Side-chain replacements in a minibinder against a bacterial DUF2237 domain-containing protein

Target sequence: MPVVRQTPGRQSKQMPSQQQEQKPVGQGDLNVLGGALEGCSCEPMTGWFRDGLCRTDPSDLGQHSVCCVMSERFLNYSKAQGNDLSTPVPEFGFTGLKPGDHWCVCAPRWKQAYDDGMAPPVRLEATEHTTLQVIPLDILKSHAHQGIS

Starting binder sequence: MDKKTIKKKIEIIEERGQSNLQQLLRGILKDSLSIEELKELKKEYPGEPSQRVFSSLLKEKEQ

A model of the two together, with the target as the first chain:
């Protein structure tokens, strides 16, 4: 039995898509703590690359890099700010987020929410490291999610 | 998915500008379109939200 998994353990500890073309050595995505980027959510499916990871690139104008735990408070705030994450959009296959869902939120939108005292909890290990260009680490740590989802 | 439905979705993201819809569209187009079709849409829809989705997908598909 190989050390690399061959058993179907899809929801044990990470959420990578199975169609990986592995990046060259030294190009793994990093989280804000300097470790390997962990999965954010595949149910609901999130991420710019639609693979459950909050990884990003320059074409991702929103910078969907902050893995957040949704709260009713943040969802209502986000809707009021023109970033409606709770209303279904069936033609795009989006059922709307509920409290407790994990989602890759745009770094500027999270910062806006923080400035208004409305930022949701953050999963630091699933938050991509370029987020630090927008949000200092100590601010992210002050909202670190401690709960079980 | 037919061209009319795809163009309607592109028009929605150009009107609304919501980044959440851009990532959703990215997934739909990834599954639906060839490189050639994406290049044609890129010429037809010059708006910034659409261009970022098309360019990102072309880069991914051409790897």

All structures and effects were computed rather than measured, each effect by comparing one predicted interface with another.

1. The first mutant carried R26P in helix 2 of the binder, where Arg26 lay against the target's Trp48 and Phe49. With this replacement, the target was predicted to find the binder a far looser partner than its parent, the best design so far. No reliable binding pose emerged. Proline probably distorted the helix as well as removing a long side chain from the two aromatic rings.

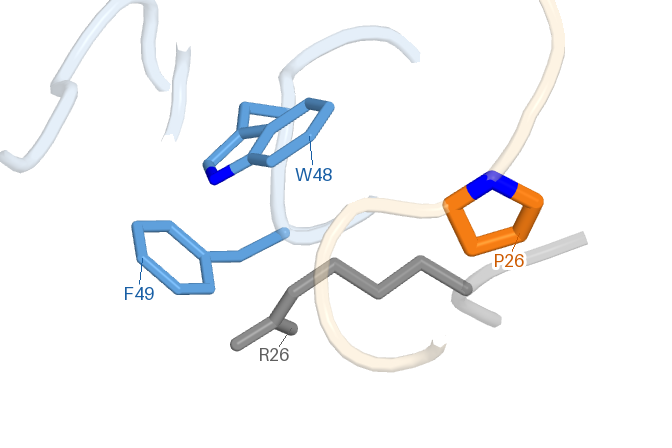
R26P near target Trp48 and Phe49, with the old side chain gray, the new one orange and the target's residues blue. These views use one predicted model apiece and draw its polar contacts as dashes; a bond that most other predictions lack is treated as absent in the text.

2. L25R replaced the neighboring helix 2 leucine, which touched the target's Phe92. The prediction: a much worse binder. The mutant could not be placed on the target with confidence, plausibly because a charged group suited the nonpolar ring poorly.

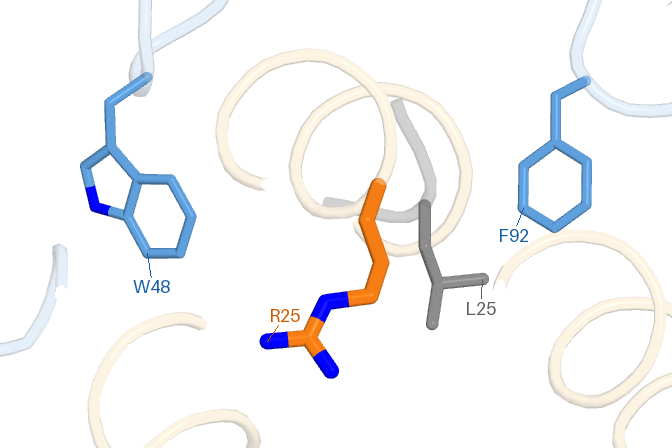
L25R laid onto the parent's pose, with target Trp48 and Phe92.

3. Q23S shortened a helix 2 glutamine that hydrogen-bonded to the target's Arg50, His64 and Gly47 backbone and rested against Trp48 and His64. The mutant's predicted binding roughly paralleled that of the parent, which was retained. Ser23 kept only the contact with target Trp48. The lost hydrogen bonds may have been worth little overall, since polar groups must give up water to form them.

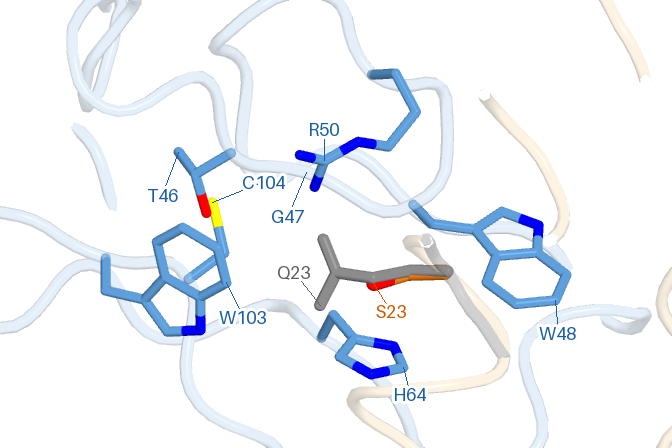
Q23S among target Thr46, Gly47, Trp48, Arg50, His64, Trp103 and Cys104.

4. R52F changed a helix 4 arginine that hydrogen-bonded to the backbone of target Pro58 and leaned on Leu61. With phenylalanine there, the target was expected to hold the binder more loosely. Phe52 touched target Ser59 and Leu61 without the hydrogen bond, while binder Gln23 gained contact with target Trp103. A rigid ring may have fitted this partly polar loop less well than a flexible, charged chain.

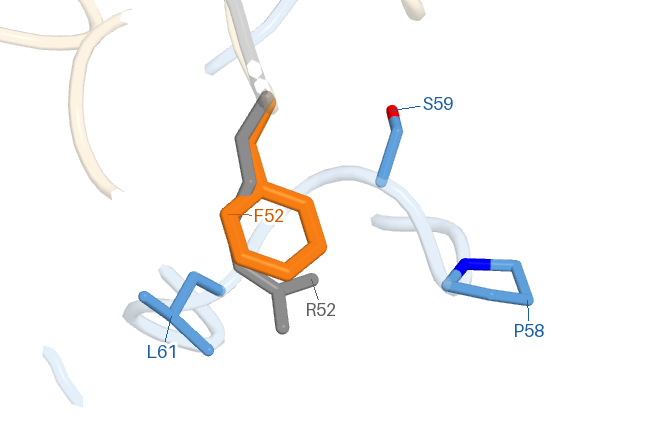
R52F beside target Pro58, Ser59 and Leu61.

5. K9Y and P49G were made together. In helix 1, Lys9 had contacted target Phe92 and hydrogen-bonded to the Glu91 backbone, whereas Pro49 in helix 4 had no stable contact. The computed result: a better binder, which became the parent. Tyr9 lay against target Phe92, and Gly49 grazed target Leu61. Hydrogen bonds appeared from binder Asn20 to target Trp103 and from binder Gln23 to target Thr46, although binder Ile13, Leu21 and Ser56 each lost an interaction. Aromatic packing or a small adjustment of helix 4 could have helped, but the two replacements were not tested separately.

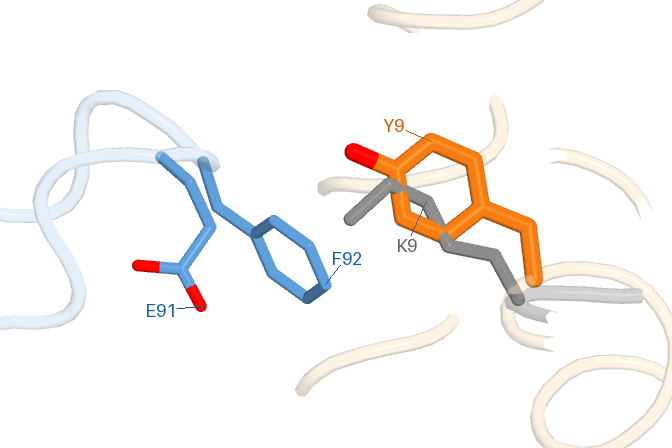
K9Y with target Glu91 and Phe92, the old binder laid onto the new pose.

6. R52H replaced the arginine that, in this parent, touched target Ser59 and bonded to the Pro58 backbone. In modelled binding, the mutant underperformed the parent. His52 bonded to the backbone of target Ser59 and touched Leu61, and the binder's N-terminal end gained contacts at target Glu91 and Phe92, but binder Ser56 lost its hydrogen bond to target Asp57. As with phenylalanine, a largely uncharged ring seemed a poor substitute near that aspartate.

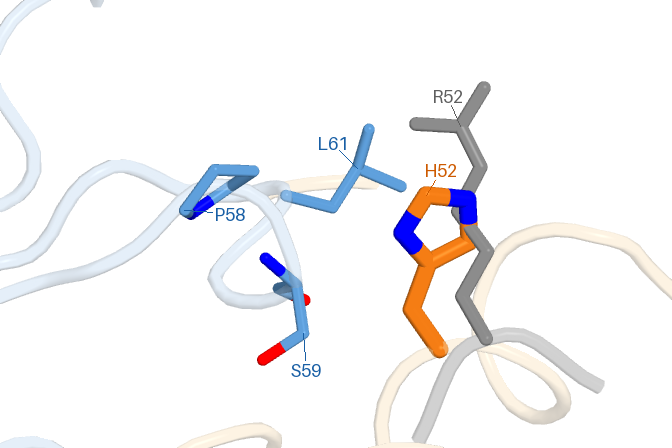
R52H with target Pro58, Ser59 and Leu61, the old binder laid onto the new pose.

7. Y9E exchanged the helix 1 tyrosine resting on target Phe92 for glutamate. Once this was engineered in, the target was predicted to find the binder a looser partner. Glu9 made no lasting contact, and binder Asn20 traded its hydrogen bond to target Trp103 for one to His64. Loss of ring packing, and perhaps repulsion from target Glu91, offered a likely explanation.

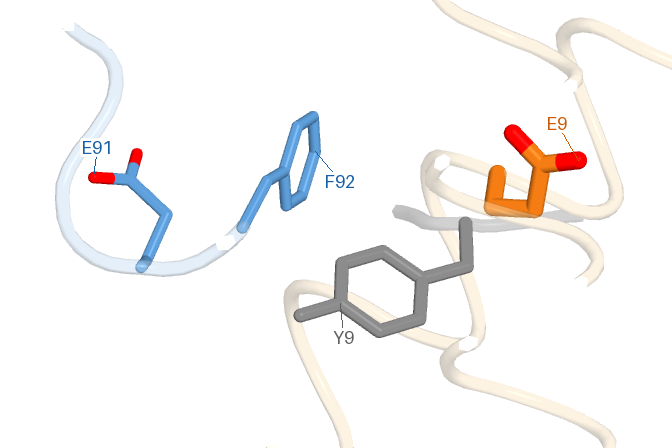
Y9E beside target Glu91 and Phe92.

8. R26I and I28A altered two helix 2 residues: Arg26, which covered target Trp48 and Phe49, and Ile28, which met target Phe92. The forecast for the pair: a much worse binder. Ile26 reached only Trp48, while Ala28 still touched Phe92. Both shorter side chains probably covered less aromatic surface, and neither could be singled out.

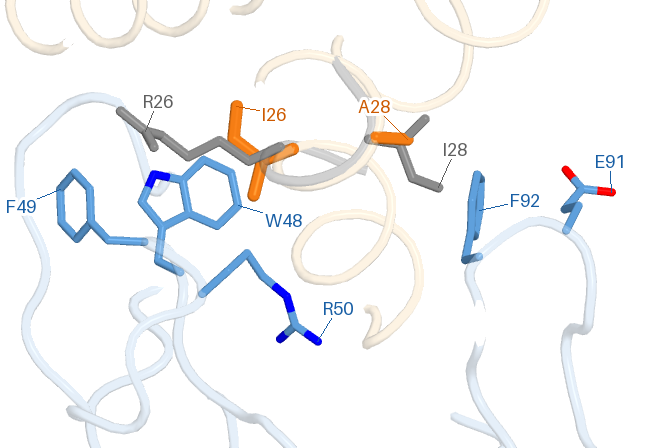
R26I and I28A with target Trp48, Phe49, Arg50, Glu91 and Phe92.

9. R52K put lysine in place of the helix 4 arginine that contacted target Ser59 and bonded to the Pro58 backbone. This mutant outperformed the parent in predicted binding and was carried forward. Lys52 kept the Ser59 contact without the hydrogen bond, and binder Gln18 gained contacts with target Gly62 and Cys106. The bond was apparently dispensable, and a slimmer cation may have let the binder settle better while keeping positive charge near target Asp57.

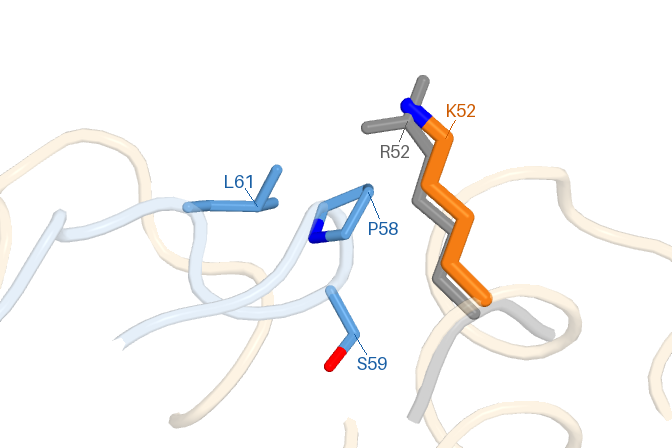
R52K beside target Pro58, Ser59 and Leu61.

10. L24Y and S56E replaced helix 2 Leu24, which sat against target Phe92 and Phe94, and helix 4 Ser56, which hydrogen-bonded to target Asp57 and Ser59. With both installed, the target was expected to find the binder a far looser partner. The complex had no dependable pose. Tyrosine may have crowded the phenylalanines, glutamate may have repelled Asp57, or both.

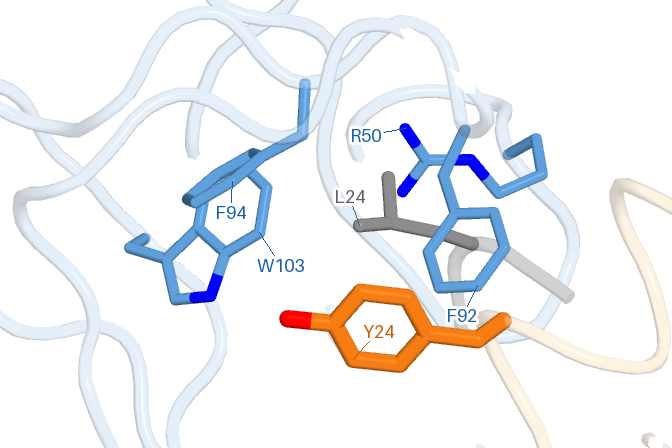
L24Y laid onto the parent's pose, with target Arg50, Phe92, Phe94 and Trp103.

11. L21F and K30E both fell in helix 2, where Leu21 contacted target Phe92 and Lys30 only brushed target Phe49. The modelled outcome: a much worse binder. Its placement was too uncertain to give contacts. Extra bulk beside Phe92 was one possible cause, but the charge reversal could also have contributed.

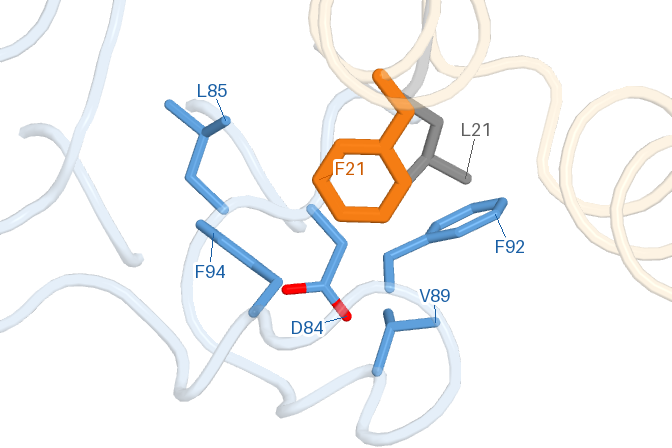
L21F among target Asp84, Leu85, Val89, Phe92 and Phe94.

12. I13E and R26S changed helix 1 Ile13, which skimmed target Leu61, and helix 2 Arg26, which lay across target Trp48 and Phe49. The mutant's computed binding fell far short of the parent's. No trustworthy pose was found. Serine was probably too small to cover the two rings, though a new charge at position 13 might also have unsettled the binder.

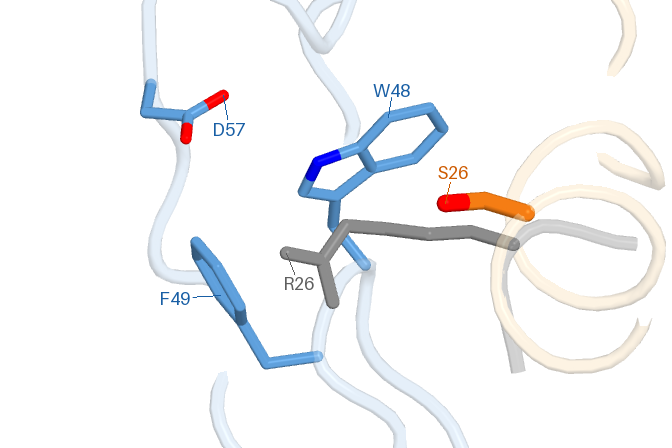
R26S near target Trp48, Phe49 and Asp57.

13. Q18E and R26K replaced a loop glutamine touching target Gly62, Cys106 and Pro108, and the arginine on target Trp48 and Phe49. Given this pair, the target was predicted to hold the binder far more loosely. Glu18 merely grazed target Gly82, and Lys26 touched target Trp48 and bonded to its backbone but left Phe49, which binder Glu60 now contacted. The salt bridge from binder Lys8 to target Glu91 also disappeared. The cost of burying a carboxylate, or the loss of arginine's flat guanidinium group, could have been responsible.

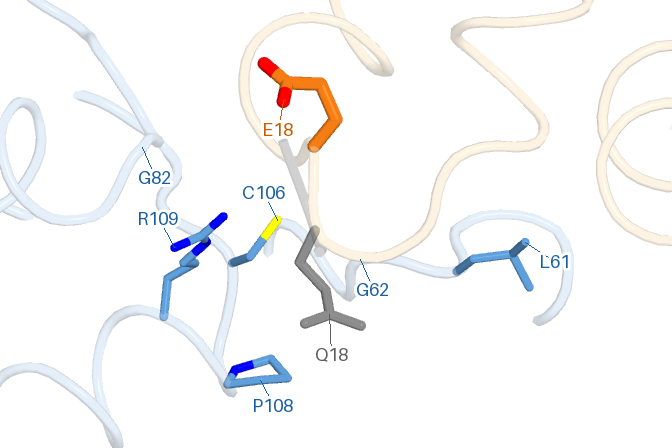
Q18E among target Leu61, Gly62, Gly82, Cys106, Pro108 and Arg109.

14. E14D shortened a helix 1 glutamate that had no persistent contact with the target. The prediction: a much worse binder. Asp14 made no stable contact either, yet binder Gly17, Gln18 and Ser56 lost interactions with target Arg109, Cys106 and Asp57, respectively. Contacts at position 14 did not explain this. Aspartate favors helices less than glutamate and may have disturbed the loop that followed.

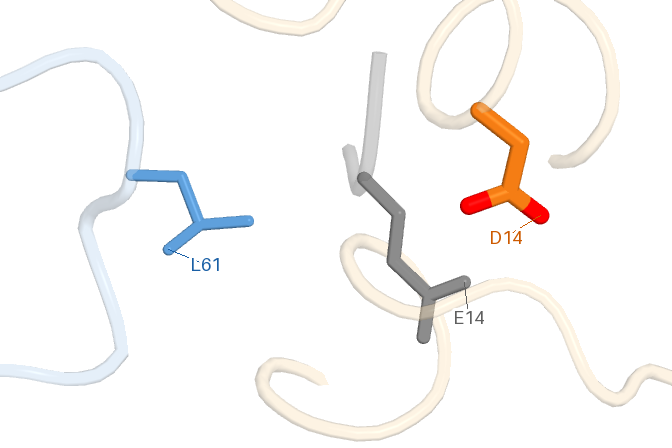
E14D with target Leu61.

15. E14D was next combined with R26I, changing both the noncontacting glutamate and the arginine over target Trp48 and Phe49. This mutant greatly underperformed the parent in predicted binding. The pose shifted, Ile26 touched only Trp48, and binder Gln18 left target Gly62, Cys106 and Pro108. Since E14D alone had already been very damaging, the share due to isoleucine remained unclear.

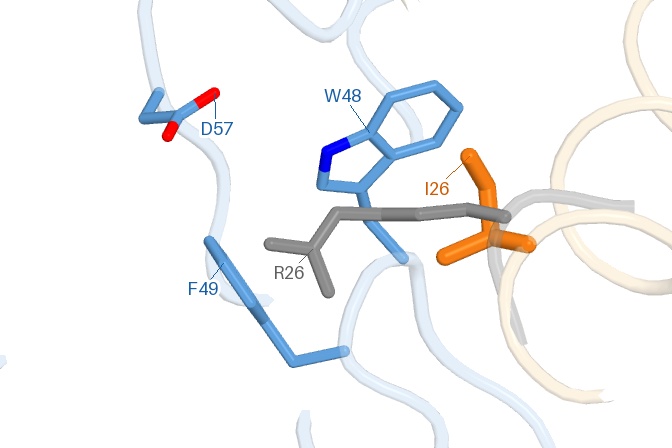
R26I near target Trp48, Phe49 and Asp57.

16. Q22T replaced a helix 2 glutamine in glancing contact with target Trp48, Gly62 and His64. With threonine there, the target was predicted to find the binder a tighter partner, and the mutant became the parent. Thr22 itself only brushed Trp48 and His64. However, binder Gly17 formed a backbone-to-backbone hydrogen bond with target Gly62 in place of its bond to Arg109, and binder Asn20 and Leu24 closed on target Trp103, while binder Gln18 left target Cys106. The smaller side chain perhaps allowed its neighbors a closer fit.

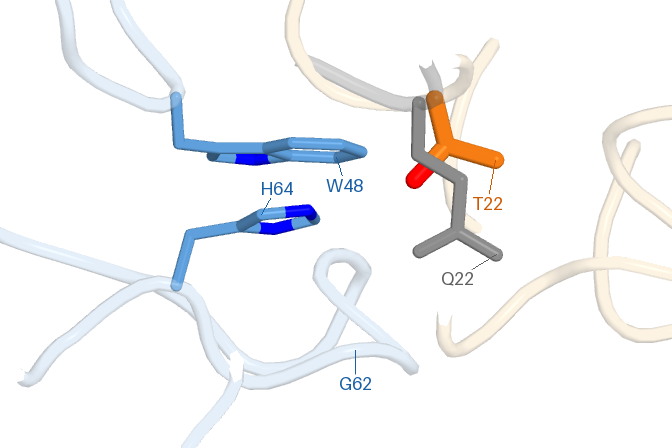
Q22T beside target Trp48, Gly62 and His64.

17. K52R returned arginine to helix 4, where Lys52 touched target Ser59. The computed result: a worse binder, so lysine stayed. Arg52 recovered the bond to the backbone of target Pro58, but binder Gln18 and Leu24 lost their contacts with target Gly62 and Trp103, respectively. This again suggested that arginine's local bond came at the expense of packing elsewhere.

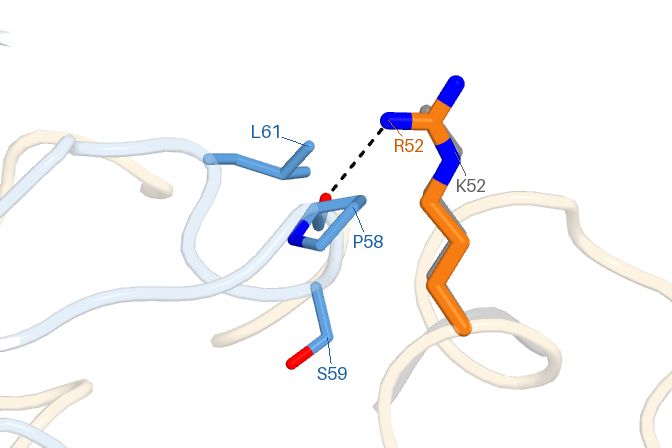
K52R beside target Pro58, Ser59 and Leu61.

The best design overall carried K9Y, Q22T, P49G and R52K. It was predicted to bind far better than the starting design, and its interface was modelled with confidence.

Final binder sequence: MDKKTIKKYIEIIEERGQSNLTQLLRGILKDSLSIEELKELKKEYPGEGSQKVFSSLLKEKEQ

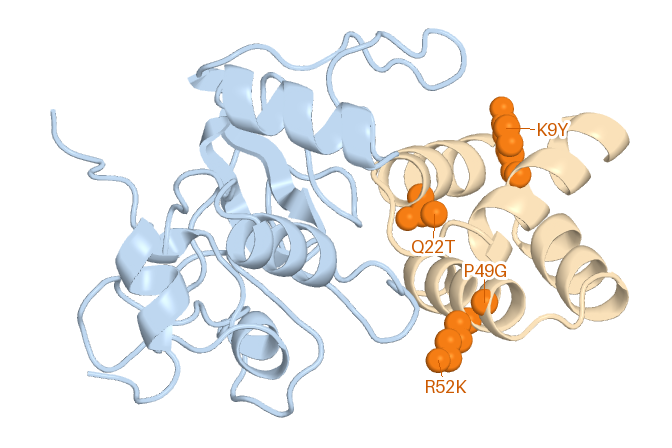
The whole final complex, with the target pale blue, the binder pale orange and the side chains that differ from the start as orange spheres.

The predictions favored a binder that covered the target's aromatic residues, chiefly with helix 2. Binder Leu21, Leu24, Leu25 and Ile28 gathered around target Phe92, joined by Tyr9, and Leu24 also reached target Phe94 and Trp103. Binder Arg26 spanned target Trp48 and Phe49, and every mutant lacking it fared far worse, although only proline was tested alone.

Around this core, the predictions favored neutral polar side chains: binder Gln18 at target Gly62 and Pro108, Asn20 at target Trp103, and Ser56 at target Asp57 and Ser59. On the binder, they also preferred threonine to glutamine at position 22, glutamate to aspartate at 14, and lysine to arginine or a ring at 52, while 23 tolerated serine in the starting design. They argued against proline in helix 2, new charges facing target Phe92 and, less certainly because those replacements came in pairs, larger rings at binder positions 21 and 24 or acids at 18 and 56.